Target, a DUF2513 domain-containing protein from Cyanobacteriota: MQLNRNIVQQVLEIAAEQGEAGFEEKDIAHLFGDEYDLVFHLDYLHEKGFITGEFTPGAYAAFAILPEPIHFIRGKITAEGQQYLQGLQQSSEVAMES

Starting antibody Fv: VH: EVQLVQSGAEVKKPGSSVKVSCKASGGQLRGSIFSWVRQAPGQGLEWMGVIYPITDTTNYAQKFQGRVTITADESTSTAYMELSSLRSEDTAVYYCARGRWSDWGMHYWGQGTLVTVSS VL: NFMLTQPHSVSESPGKTVTISCTRSSGSSGLLYVQWYQQRPGSAPTTVIYENDKRPSGVPDRFSGSIDSSSNSASLTISGLKTEDEADYYCQSIDFFKMIFVFGGGTKLTVL

The two are predicted to dock like this:
């Protein structure tokens, strides 16, 4: 699995729109090919402190040792995530103009 | 509260295209989808496609792939469905539908647009 | 891609309870996420249940929804049947990864 920076931006855009209500797997699933790819990206965002996150029982660390997919339950964007999103959006706007 | 108003009925010839509009008013609609559903005379509901405006992501039912285009204009809260290469079996009532904020269900329904395809 | 199967028709007397089933085809493993729509003749559909068991504002509490993950199915239950409940009912579900929406074939409810 590879990190996709466009998908990272799209997840954070959805998370920012949802705000304090938070977001669930159903809100972002369409960005990914499967549950493993989804959890890989959400793991990255959670580890960077860009989102809060709740995953299936057995904690985040158990994800790495399980043969079955682990489900992302819900999360919220953090202040750090908002700042990171702003940086991504500024870079995208410059790219489209060029 | 939220209302979806569709463009009027159309009569089309085989081989032509139709573009149906769906304007949403009232309530906040950011973070919800627009979906298009049709119903041929005496038949059930048939999903055609969806647009998720936050990510500008679309997907279409396999049956319509290559003939349908769904777009949205967030500044006017209007979705569009264009169906090309029309055939007589495309005669149906076409509905737009939209979820509640962050809802992927079809909570709000337009009044329907009758498209008749005849020679 | 999956299918949703509903009975073609159901009937029951006024005041009684009816249950309409909706079974998702085998081999589907995603979250079971079901809506129910009511359609009276000549009218657009209206939503009676969303997110498996939630009612929109204005829908009477005699309409209820449920899911059974073990049988891969959903049910719409209408208690205290009224003649105004006579309509076509459609279940609908979503594959969120593929962004695919699927309707059941519809069930004609007759109130005798």
């Amino acid at each position: 699995m590879q990190l996709n920076r466009n998908i990272v931006q799209q997840v954070l855009e959805i998370a920012a729109e949802q705000g304090e209500a938070g977001f669930e797997e159903k809100d972002i699933a369409h960005l990914f090919g499967d549950e493993y790819d989804l959890v890989f990206h959400l793991d990255y965002l959670h580890e960077k402190g860009f989102i809060t996150g709740e995953f299936t029982p057995g904690a985040y660390a158990a994800f790495a040792i399980l043969p079955e997919p682990i489900h992302f339950i819900r999360g919220k964007i953090t202040a750090e995530g908002q700042q990171y999103l702003q940086g991504l959006q500024q870079s995208s706007e410059v790219a489209m103009e060029s | 509260e939220v209302q979806l108003v569709q463009s009027g009925a159309e009569v089309k010839k085989p081989g032509s295209s139709v573009k149906v509009s769906c304007k949403a008013s009232g309530g906040q609609l950011r973070g919800s989808i627009f979906s298009w559903v049709r119903q041929a005379p005496g038949q059930g509901l048939e999903w055609m496609g969806v647009i998720y405006p936050i990510t500008d992501t679309t997907n279409y039912a396999q049956k319509f792939q290559g003939r349908v285009t769904i777009t949205a204009d967030e500044s006017t809260s209007t979705a569009y469905m264009e169906l090309s290469s029309l055939r007589s079996e495309d005669t149906a009532v076409y509905y737009c539908a939209r979820g509640r904020w962050s809802d992927w269900g079809m909570h709000y329904w337009g009044q329907g647009t009758l498209v008749t395809v005849s020679s | 891609n999956f299918m949703l199967t509903q009975p073609h028709s159901v009937s029951e007397s006024p005041g009684k309870t009816v249950t309409i089933s909706c079974t998702r085809s085998s081999g589907s493993s995603g979250l079971l996420y079901v809506q129910w729509y009511q359609q009276r003749p000549g009218s657009a559909p209206t939503t009676v249940i969303y997110e498996n068991d939630k009612r929109p504002s204005g829908v009477p509490d005699r309409f209820s929804g449920s899911i059974d993950s073990s049988s891969n199915s959903a049910s719409l239950t209408i208690s205290g049947l009224k003649t105004e409940d006579e309509a076509d009912y459609y279940c609908q579900s979503i594959d969120f990864f593929k962004m695919i929406f699927v309707f059941g074939g519809g069930t004609k409810l007759t109130v005798l």

The site was a largely helical surface of the target between Gln10 and Leu38, where nonpolar residues such as Ile14, Ala29 and Leu31 lay among acidic side chains, Lys26 and His30. All structures and effects on binding described here were computed, and none was measured. Antibody residues are marked HC (heavy chain) or LC (light chain) and numbered sequentially along each chain. Each variant was made from, and compared with, the best design at that point, called the incumbent.

With LC F97Q, in CDR-L3, predicted binding was reduced, and the starting design remained the incumbent. The mutation exchanged an aromatic ring for a polar amide. Neither antibody could be placed reliably on the target, so no contact could explain the difference.

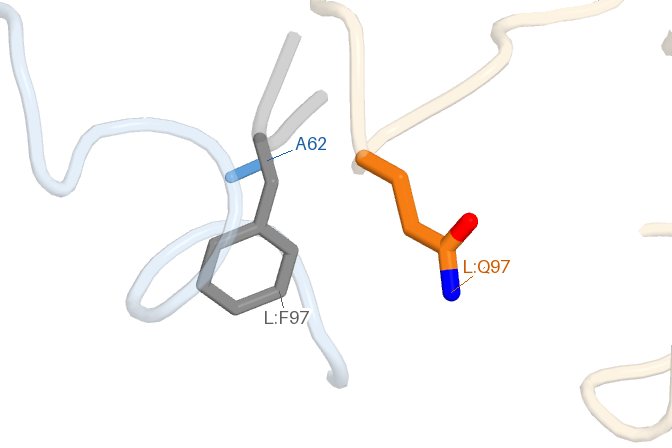
LC F97Q near target Ala62, with the old binder laid onto the new pose, the old side chain in gray, the new one in orange and the target in blue. The close-ups each come from a single predicted structure, whose polar contacts are dashed; the discussion ignores those that don't recur across predictions.

HC W101I/LC L31R raised predicted affinity greatly and became the incumbent. The antibody now took up a definite position. In CDR-L1, LC Arg31 formed a salt bridge with target Glu25 and a hydrogen bond to target His71, while HC Ile101 in CDR-H3 only grazed target Gln18 and Ala21. A positive charge may have suited the acidic surface, and removing a bulky indole may have let CDR-H3 settle, but neither mutation was tested alone.

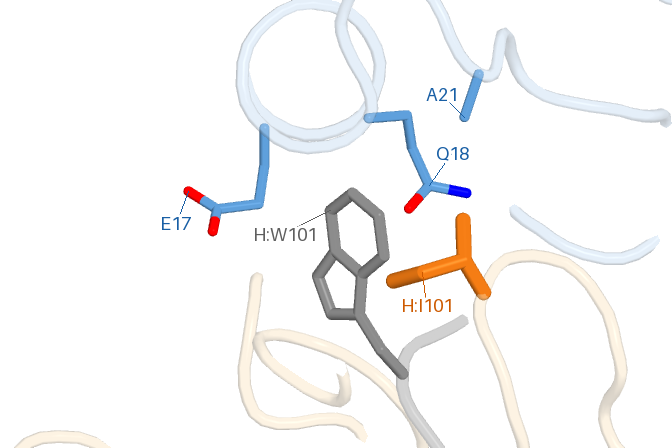
HC W101I beside target Glu17, Gln18 and Ala21.

LC M99L, in CDR-L3, improved the modelled interface and was carried forward. Leucine rested against target His30 just as methionine had, and HC Trp104 gained packing against target Lys26. The branched, less flexible side chain may have provided a steadier surface for the histidine ring.

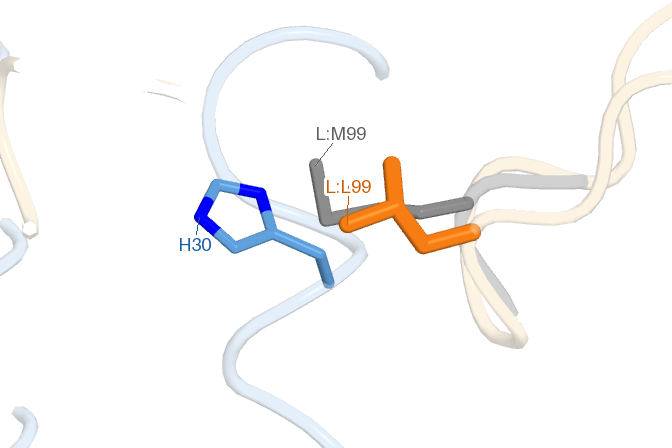
LC M99L beside target His30.

The CDR-H2 variant HC Y52F/T55N was predicted to bind far worse and was dropped. In the incumbent, HC Tyr52 lay against target Ile14 and His30, while HC Thr55 contacted target Gln10 and Ile14 and hydrogen-bonded to His30. With the tyrosine hydroxyl removed and an amide in place of threonine, the antibody had no dependable placement. The loss could not be assigned to either mutation.

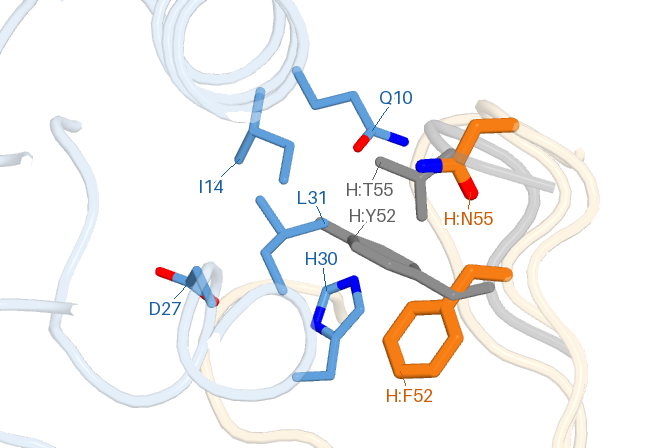
HC Y52F/T55N laid onto the earlier design's pose, with target Gln10, Ile14, Asp27, His30 and Leu31.

With HC I101L/LC F96L, the modelled interface deteriorated sharply, and the incumbent stood. HC Leu101 packed against target Gln18, which isoleucine had only brushed. In CDR-L3, LC Leu96 kept the phenylalanine's contact with target Lys26 and its backbone-to-backbone hydrogen bond with His30. The losses lay elsewhere in CDR-H3: HC Ser102 gave up hydrogen bonds to target Gln18 and Asp27, and HC Trp104 its bond to Asp27. New contacts from HC Thr55 to target Gln10 and Leu31 apparently did not make up for them.

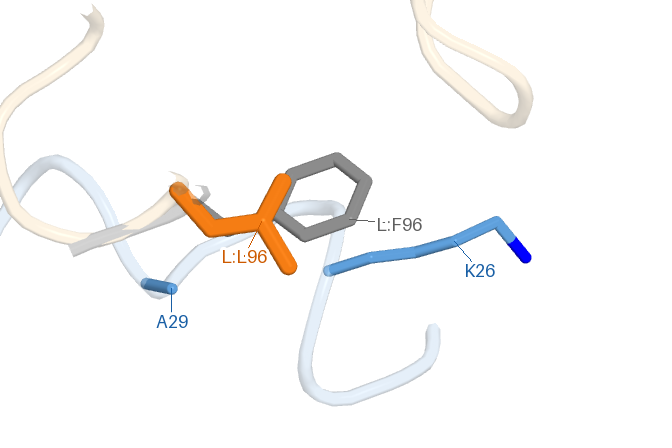
LC F96L beside target Lys26 and Ala29.

For HC Y52I, predicted affinity rose, and this became the new incumbent. Isoleucine kept the contact with target His30 and gave up the one with Ile14. Its neighbors engaged more: HC Ile54 reached target Glu13, and HC Thr55 added packing against target Leu31 and a backbone hydrogen bond to Gln10, although HC Ser102 lost a hydrogen bond to target Asp27. A smaller residue at HC position 52 perhaps let CDR-H2 lie closer to the helical surface.

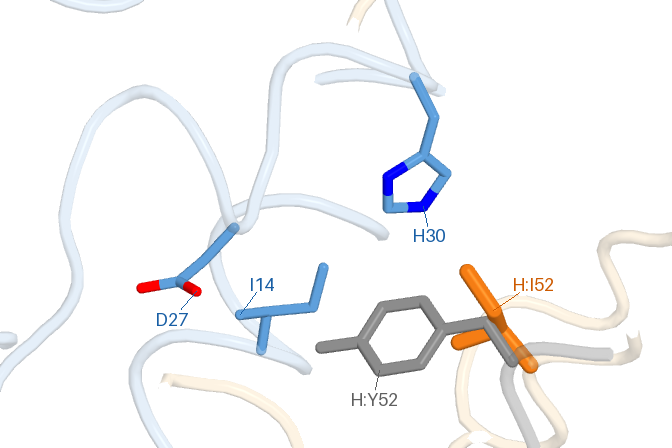
HC Y52I among target Ile14, Asp27 and His30.

HC I54V/LC F96M greatly reduced predicted binding and was not kept. In CDR-H2, the shorter valine still touched target Glu13 and Glu17 but no longer reached the nonpolar Ile14. LC Met96 retained the phenylalanine's contacts and spread onto target Glu25 and Ala29. Some polar contacts appeared elsewhere, but HC Thr55 lost its packing against target Leu31 and its backbone bond to Gln10, and HC Ser102 lost its backbone bond to target Asp27. This variant alone could not separate the two mutations.

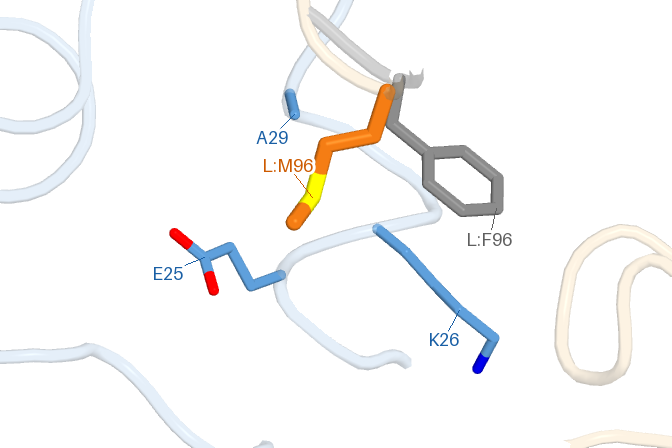
LC F96M beside target Glu25, Lys26 and Ala29.

HC I101H was predicted to bind worse, so isoleucine stayed. In the incumbent, HC Ile101 lay against target Gln18 and Asp27, whereas histidine contacted Ile14 instead. The adjacent HC Ser102 lost its hydrogen bond to target Gln18, and HC Thr55 came away from target Leu31. The flat, polar ring probably fitted this space less well than a compact aliphatic side chain.

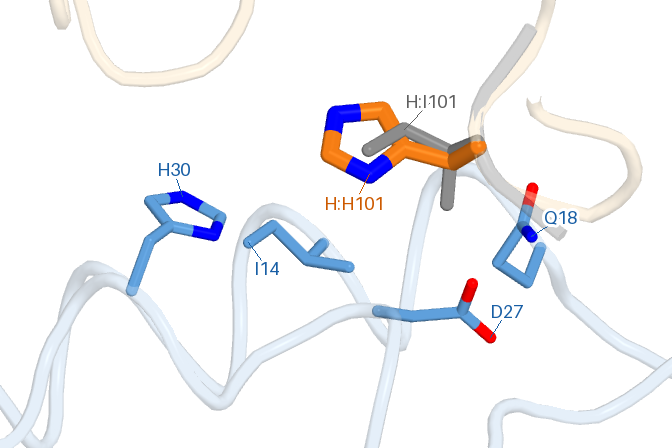
HC I101H with target Ile14, Gln18, Asp27 and His30.

With HC G31H/LC F96D, predicted affinity fell steeply, and both mutations were discarded. HC Gly31 in CDR-H1 had only skimmed target Glu17, while LC Phe96 had lain against target Lys26. The variant had no reliable position from which to read new contacts. Aspartate might have paired with the lysine in principle, but it also removed a nonpolar surface and brought negative charge near target Glu25. The added bulk of histidine may have contributed too.

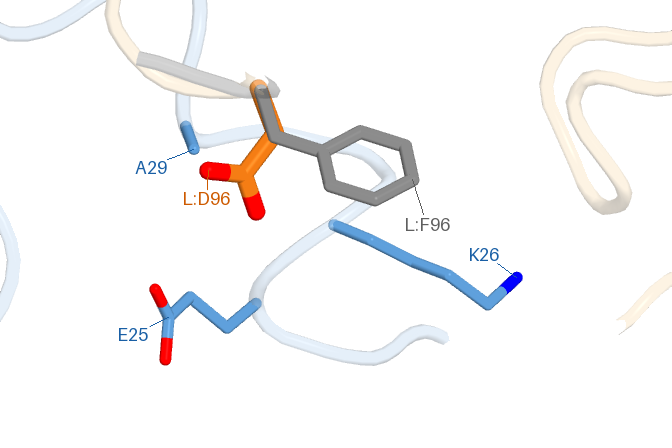
LC F96D near target Glu25, Lys26 and Ala29.

LC F96L on its own was predicted to bind far worse and was rejected. Leucine again preserved the contact with target Lys26 and the backbone bond with His30, and LC Glu51 even gained a salt bridge to that lysine. In CDR-H3, however, HC Ile101 and HC Ser102 both lost their hold on target Gln18, and the serine also lost its backbone bond to target Asp27. This mutation was thus enough to cause a large loss without HC I101L. The phenyl ring may have helped to position the target against the heavy chain.

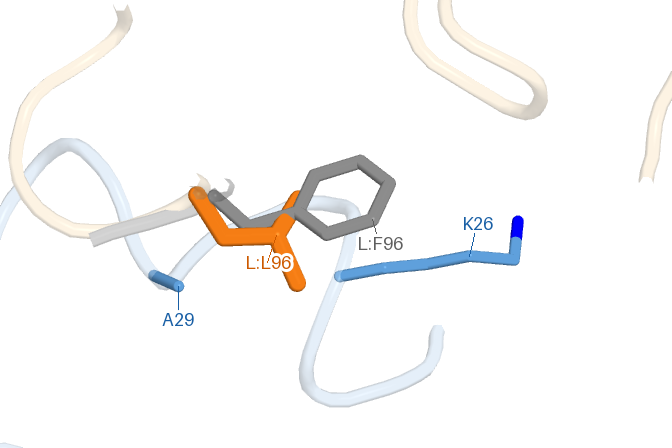
LC F96L as a single mutation, with target Lys26 and Ala29.

HC S102Y left predicted binding essentially unchanged, and the incumbent was retained. Tyrosine exchanged the serine's hydrogen bond to target Gln18 for a hydrogen bond and packing with Glu24, while HC Thr55 lost contact with target Leu31. The backbone bonds to target Lys26 and Asp27 survived, which may explain why so much larger a side chain was tolerated at this point in CDR-H3.

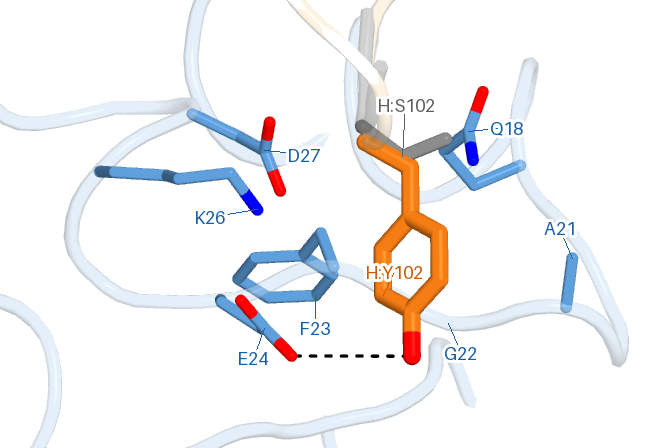
HC S102Y with nearby target residues including Gln18, Glu24, Lys26 and Asp27.

HC T55D/W104Y made the modelled interface deteriorate greatly and was set aside. HC Trp104 in CDR-H3 had spanned target Lys26, Asp27 and His30 and hydrogen-bonded to Asp27, whereas tyrosine engaged only Lys26, through packing and a bond to its backbone. HC Asp55 gained a hydrogen bond to target His30 but lost the threonine's contact with Ile14 and its backbone bond to Gln10. Either the smaller ring or the extra negative charge facing an acidic target could have been responsible.

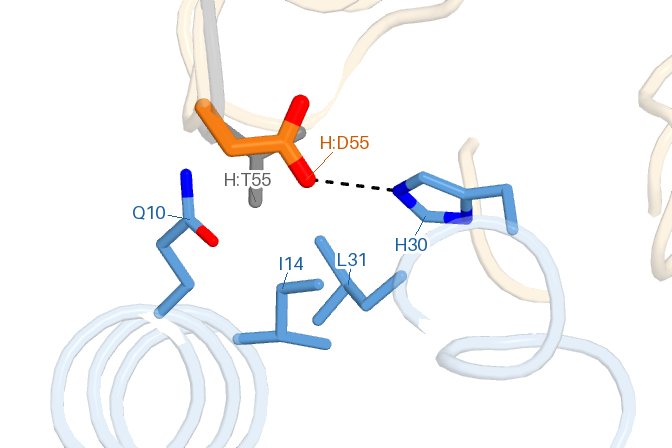
HC T55D among target Gln10, Ile14, His30 and Leu31.

For HC R30H/LC F97T, predicted binding was greatly reduced, and the incumbent stayed. HC Arg30 in CDR-H1 had made only marginal contact with target Glu13 and Glu17, but LC Phe97 had covered target Ala29, Asp34, Glu35 and Leu38. The variant could not be positioned with any certainty. Loss of the broad aromatic contact seemed the likelier cause, and agreed with the result for LC F97Q, although these two mutations were not separated.

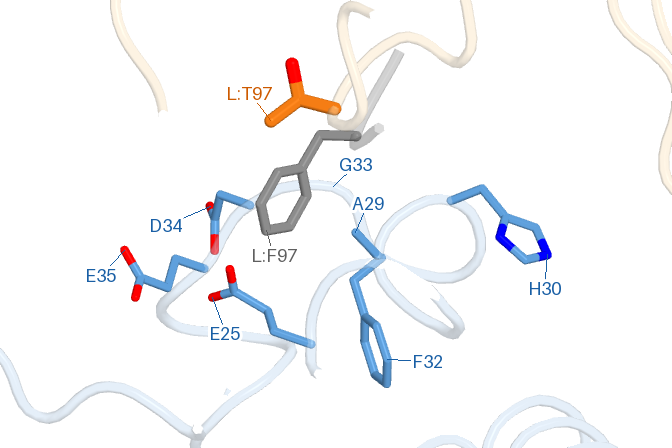
LC F97T laid onto the earlier design's pose, with target residues including Ala29, His30, Asp34 and Glu35.

With LC L99S, predicted affinity fell a long way, so leucine was kept. LC Leu99 had rested against target His30, and the serine variant had no trustworthy placement. A small polar side chain presumably could not supply the nonpolar surface that leucine, and methionine before it, had offered the histidine ring.

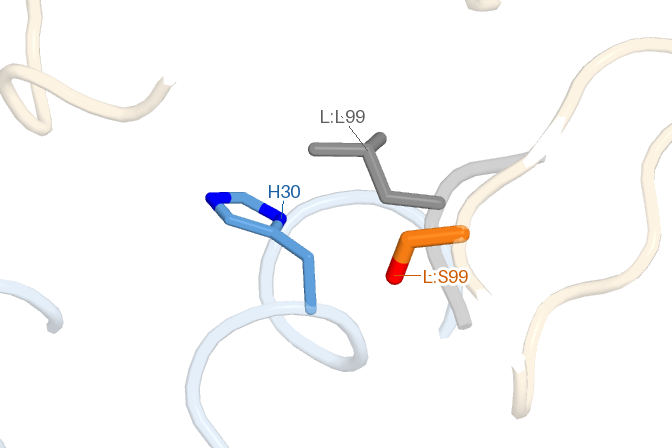
LC L99S laid onto the earlier design's pose, beside target His30.

HC S102T was predicted to bind about as well as the incumbent and did not replace it. Threonine kept the backbone bond to target Lys26 and made side-chain hydrogen bonds to Lys26 and Asp27. The serine's bond to target Gln18 was lost, but HC Ile101 picked up a backbone bond to that residue, along with packing against target Ile14. The polar network appeared to rearrange at little net cost.

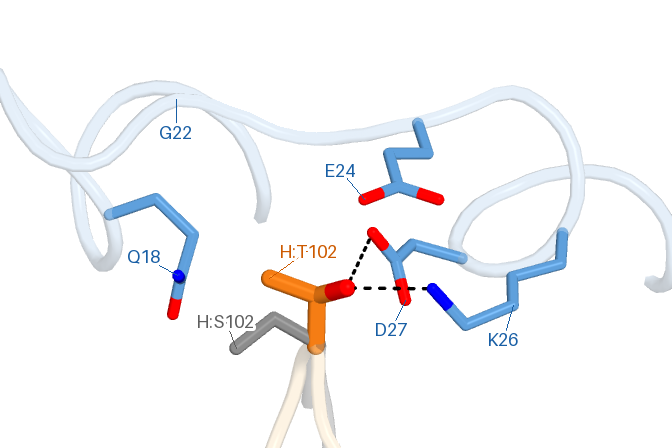
HC S102T with target Gln18, Gly22, Glu24, Lys26 and Asp27.

When LC F96M was made alone, the modelled interface deteriorated severely, and phenylalanine was retained. Methionine touched target Glu25 and Ala29 as well as Lys26, and LC Arg31 regained a salt bridge to target Glu25. Meanwhile HC Ile54, HC Ile101 and HC Ser102 lost contacts with target Glu13, Asp27 and Gln18, respectively. As with leucine, replacing the ring seemed to unsettle the heavy chain's grip, and wider local contact did not compensate.

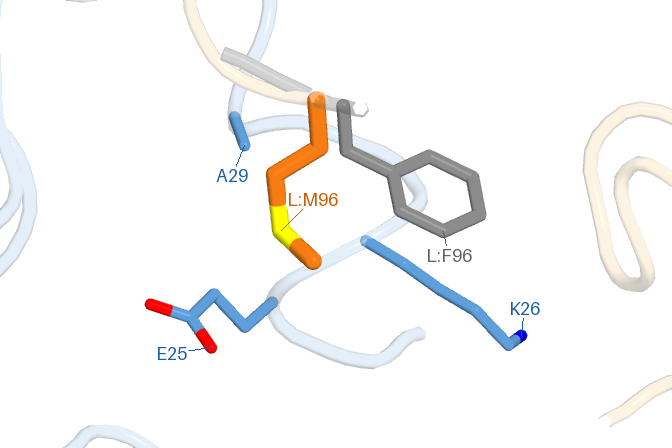
LC F96M as a single mutation, with target Glu25, Lys26 and Ala29.

With HC T55S, predicted binding was about the same, and threonine stayed. Lacking the methyl group, serine gave up the packing against target Gln10, Ile14 and Leu31, but it kept the backbone bond to Gln10 and added a hydrogen bond to His30. HC Arg30 also formed a salt bridge with target Glu13. The polar gains may have balanced the lost packing.

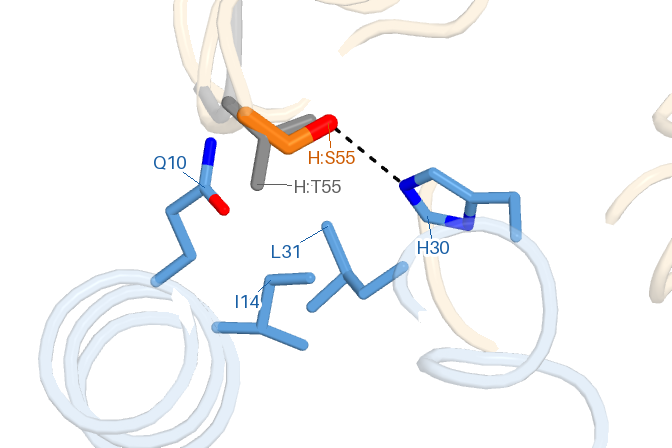
HC T55S among target Gln10, Ile14, His30 and Leu31.

LC Y33Q, in CDR-L1, left predicted affinity roughly level and was not adopted. Tyrosine had lain against target Lys26, and glutamine hydrogen-bonded to it instead, with LC Glu51 adding a salt bridge. HC Ile101 and HC Ser102 lost their contacts with target Gln18, and the serine its backbone bond to Lys26. From this position, the lysine apparently accepted a polar partner about as readily as an aromatic one.

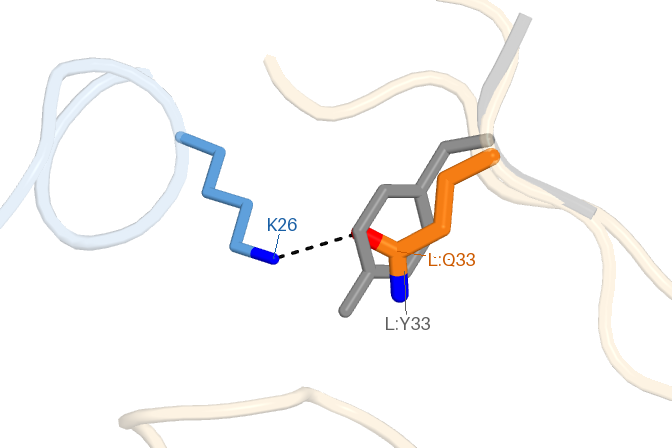
LC Y33Q beside target Lys26.

The best design overall carried HC Y52I/W101I and LC L31R/M99L. It had a confidently modelled interface and was predicted to bind far better than the starting antibody.

Final Fv: VH: EVQLVQSGAEVKKPGSSVKVSCKASGGQLRGSIFSWVRQAPGQGLEWMGVIIPITDTTNYAQKFQGRVTITADESTSTAYMELSSLRSEDTAVYYCARGRISDWGMHYWGQGTLVTVSS VL: NFMLTQPHSVSESPGKTVTISCTRSSGSSGRLYVQWYQQRPGSAPTTVIYENDKRPSGVPDRFSGSIDSSSNSASLTISGLKTEDEADYYCQSIDFFKLIFVFGGGTKLTVL

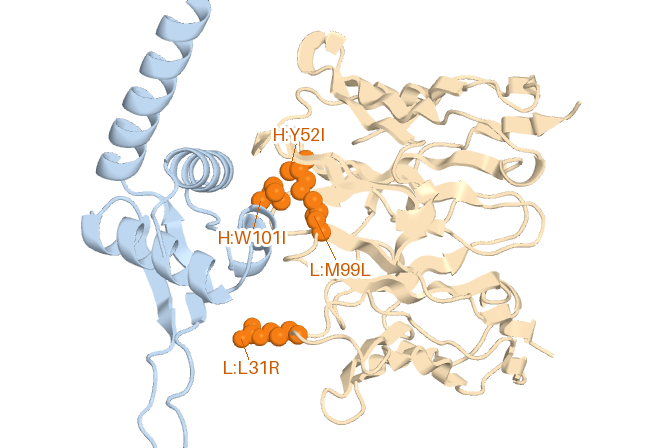
The whole final complex, with the target in pale blue, the binder in pale orange and the side chains that differ from the start as orange spheres.

Taken together, the predictions favored a binder that surrounded target Lys26 and His30 with aromatic and aliphatic side chains. The clearest preferences were in CDR-L3: phenylalanine at LC position 96, against target Lys26, and leucine at LC position 99, against target His30. LC Phe97, covering the target from Ala29 to Leu38, and HC Trp104, bridging target Lys26, Asp27 and His30, also looked worth keeping, though the evidence for the tryptophan came only from a double mutation. On the heavy chain, isoleucine was favored over tyrosine at position 52 and over histidine at position 101, while HC Ile54 covered target Glu13, Ile14 and Glu17. LC Arg31 arrived with the largest predicted gain, but its share was unknown and its salt bridge was absent from the final model.

There was more freedom at HC position 55, which took threonine or serine, at HC position 102, which took serine, threonine or tyrosine, and at LC position 33, which took tyrosine or glutamine. The predictions disfavored aliphatic replacements for LC Phe96 and polar replacements for LC Phe97 or LC Leu99. Both variants that introduced aspartate at this acidic site were also predicted to bind far worse, although each carried a second mutation.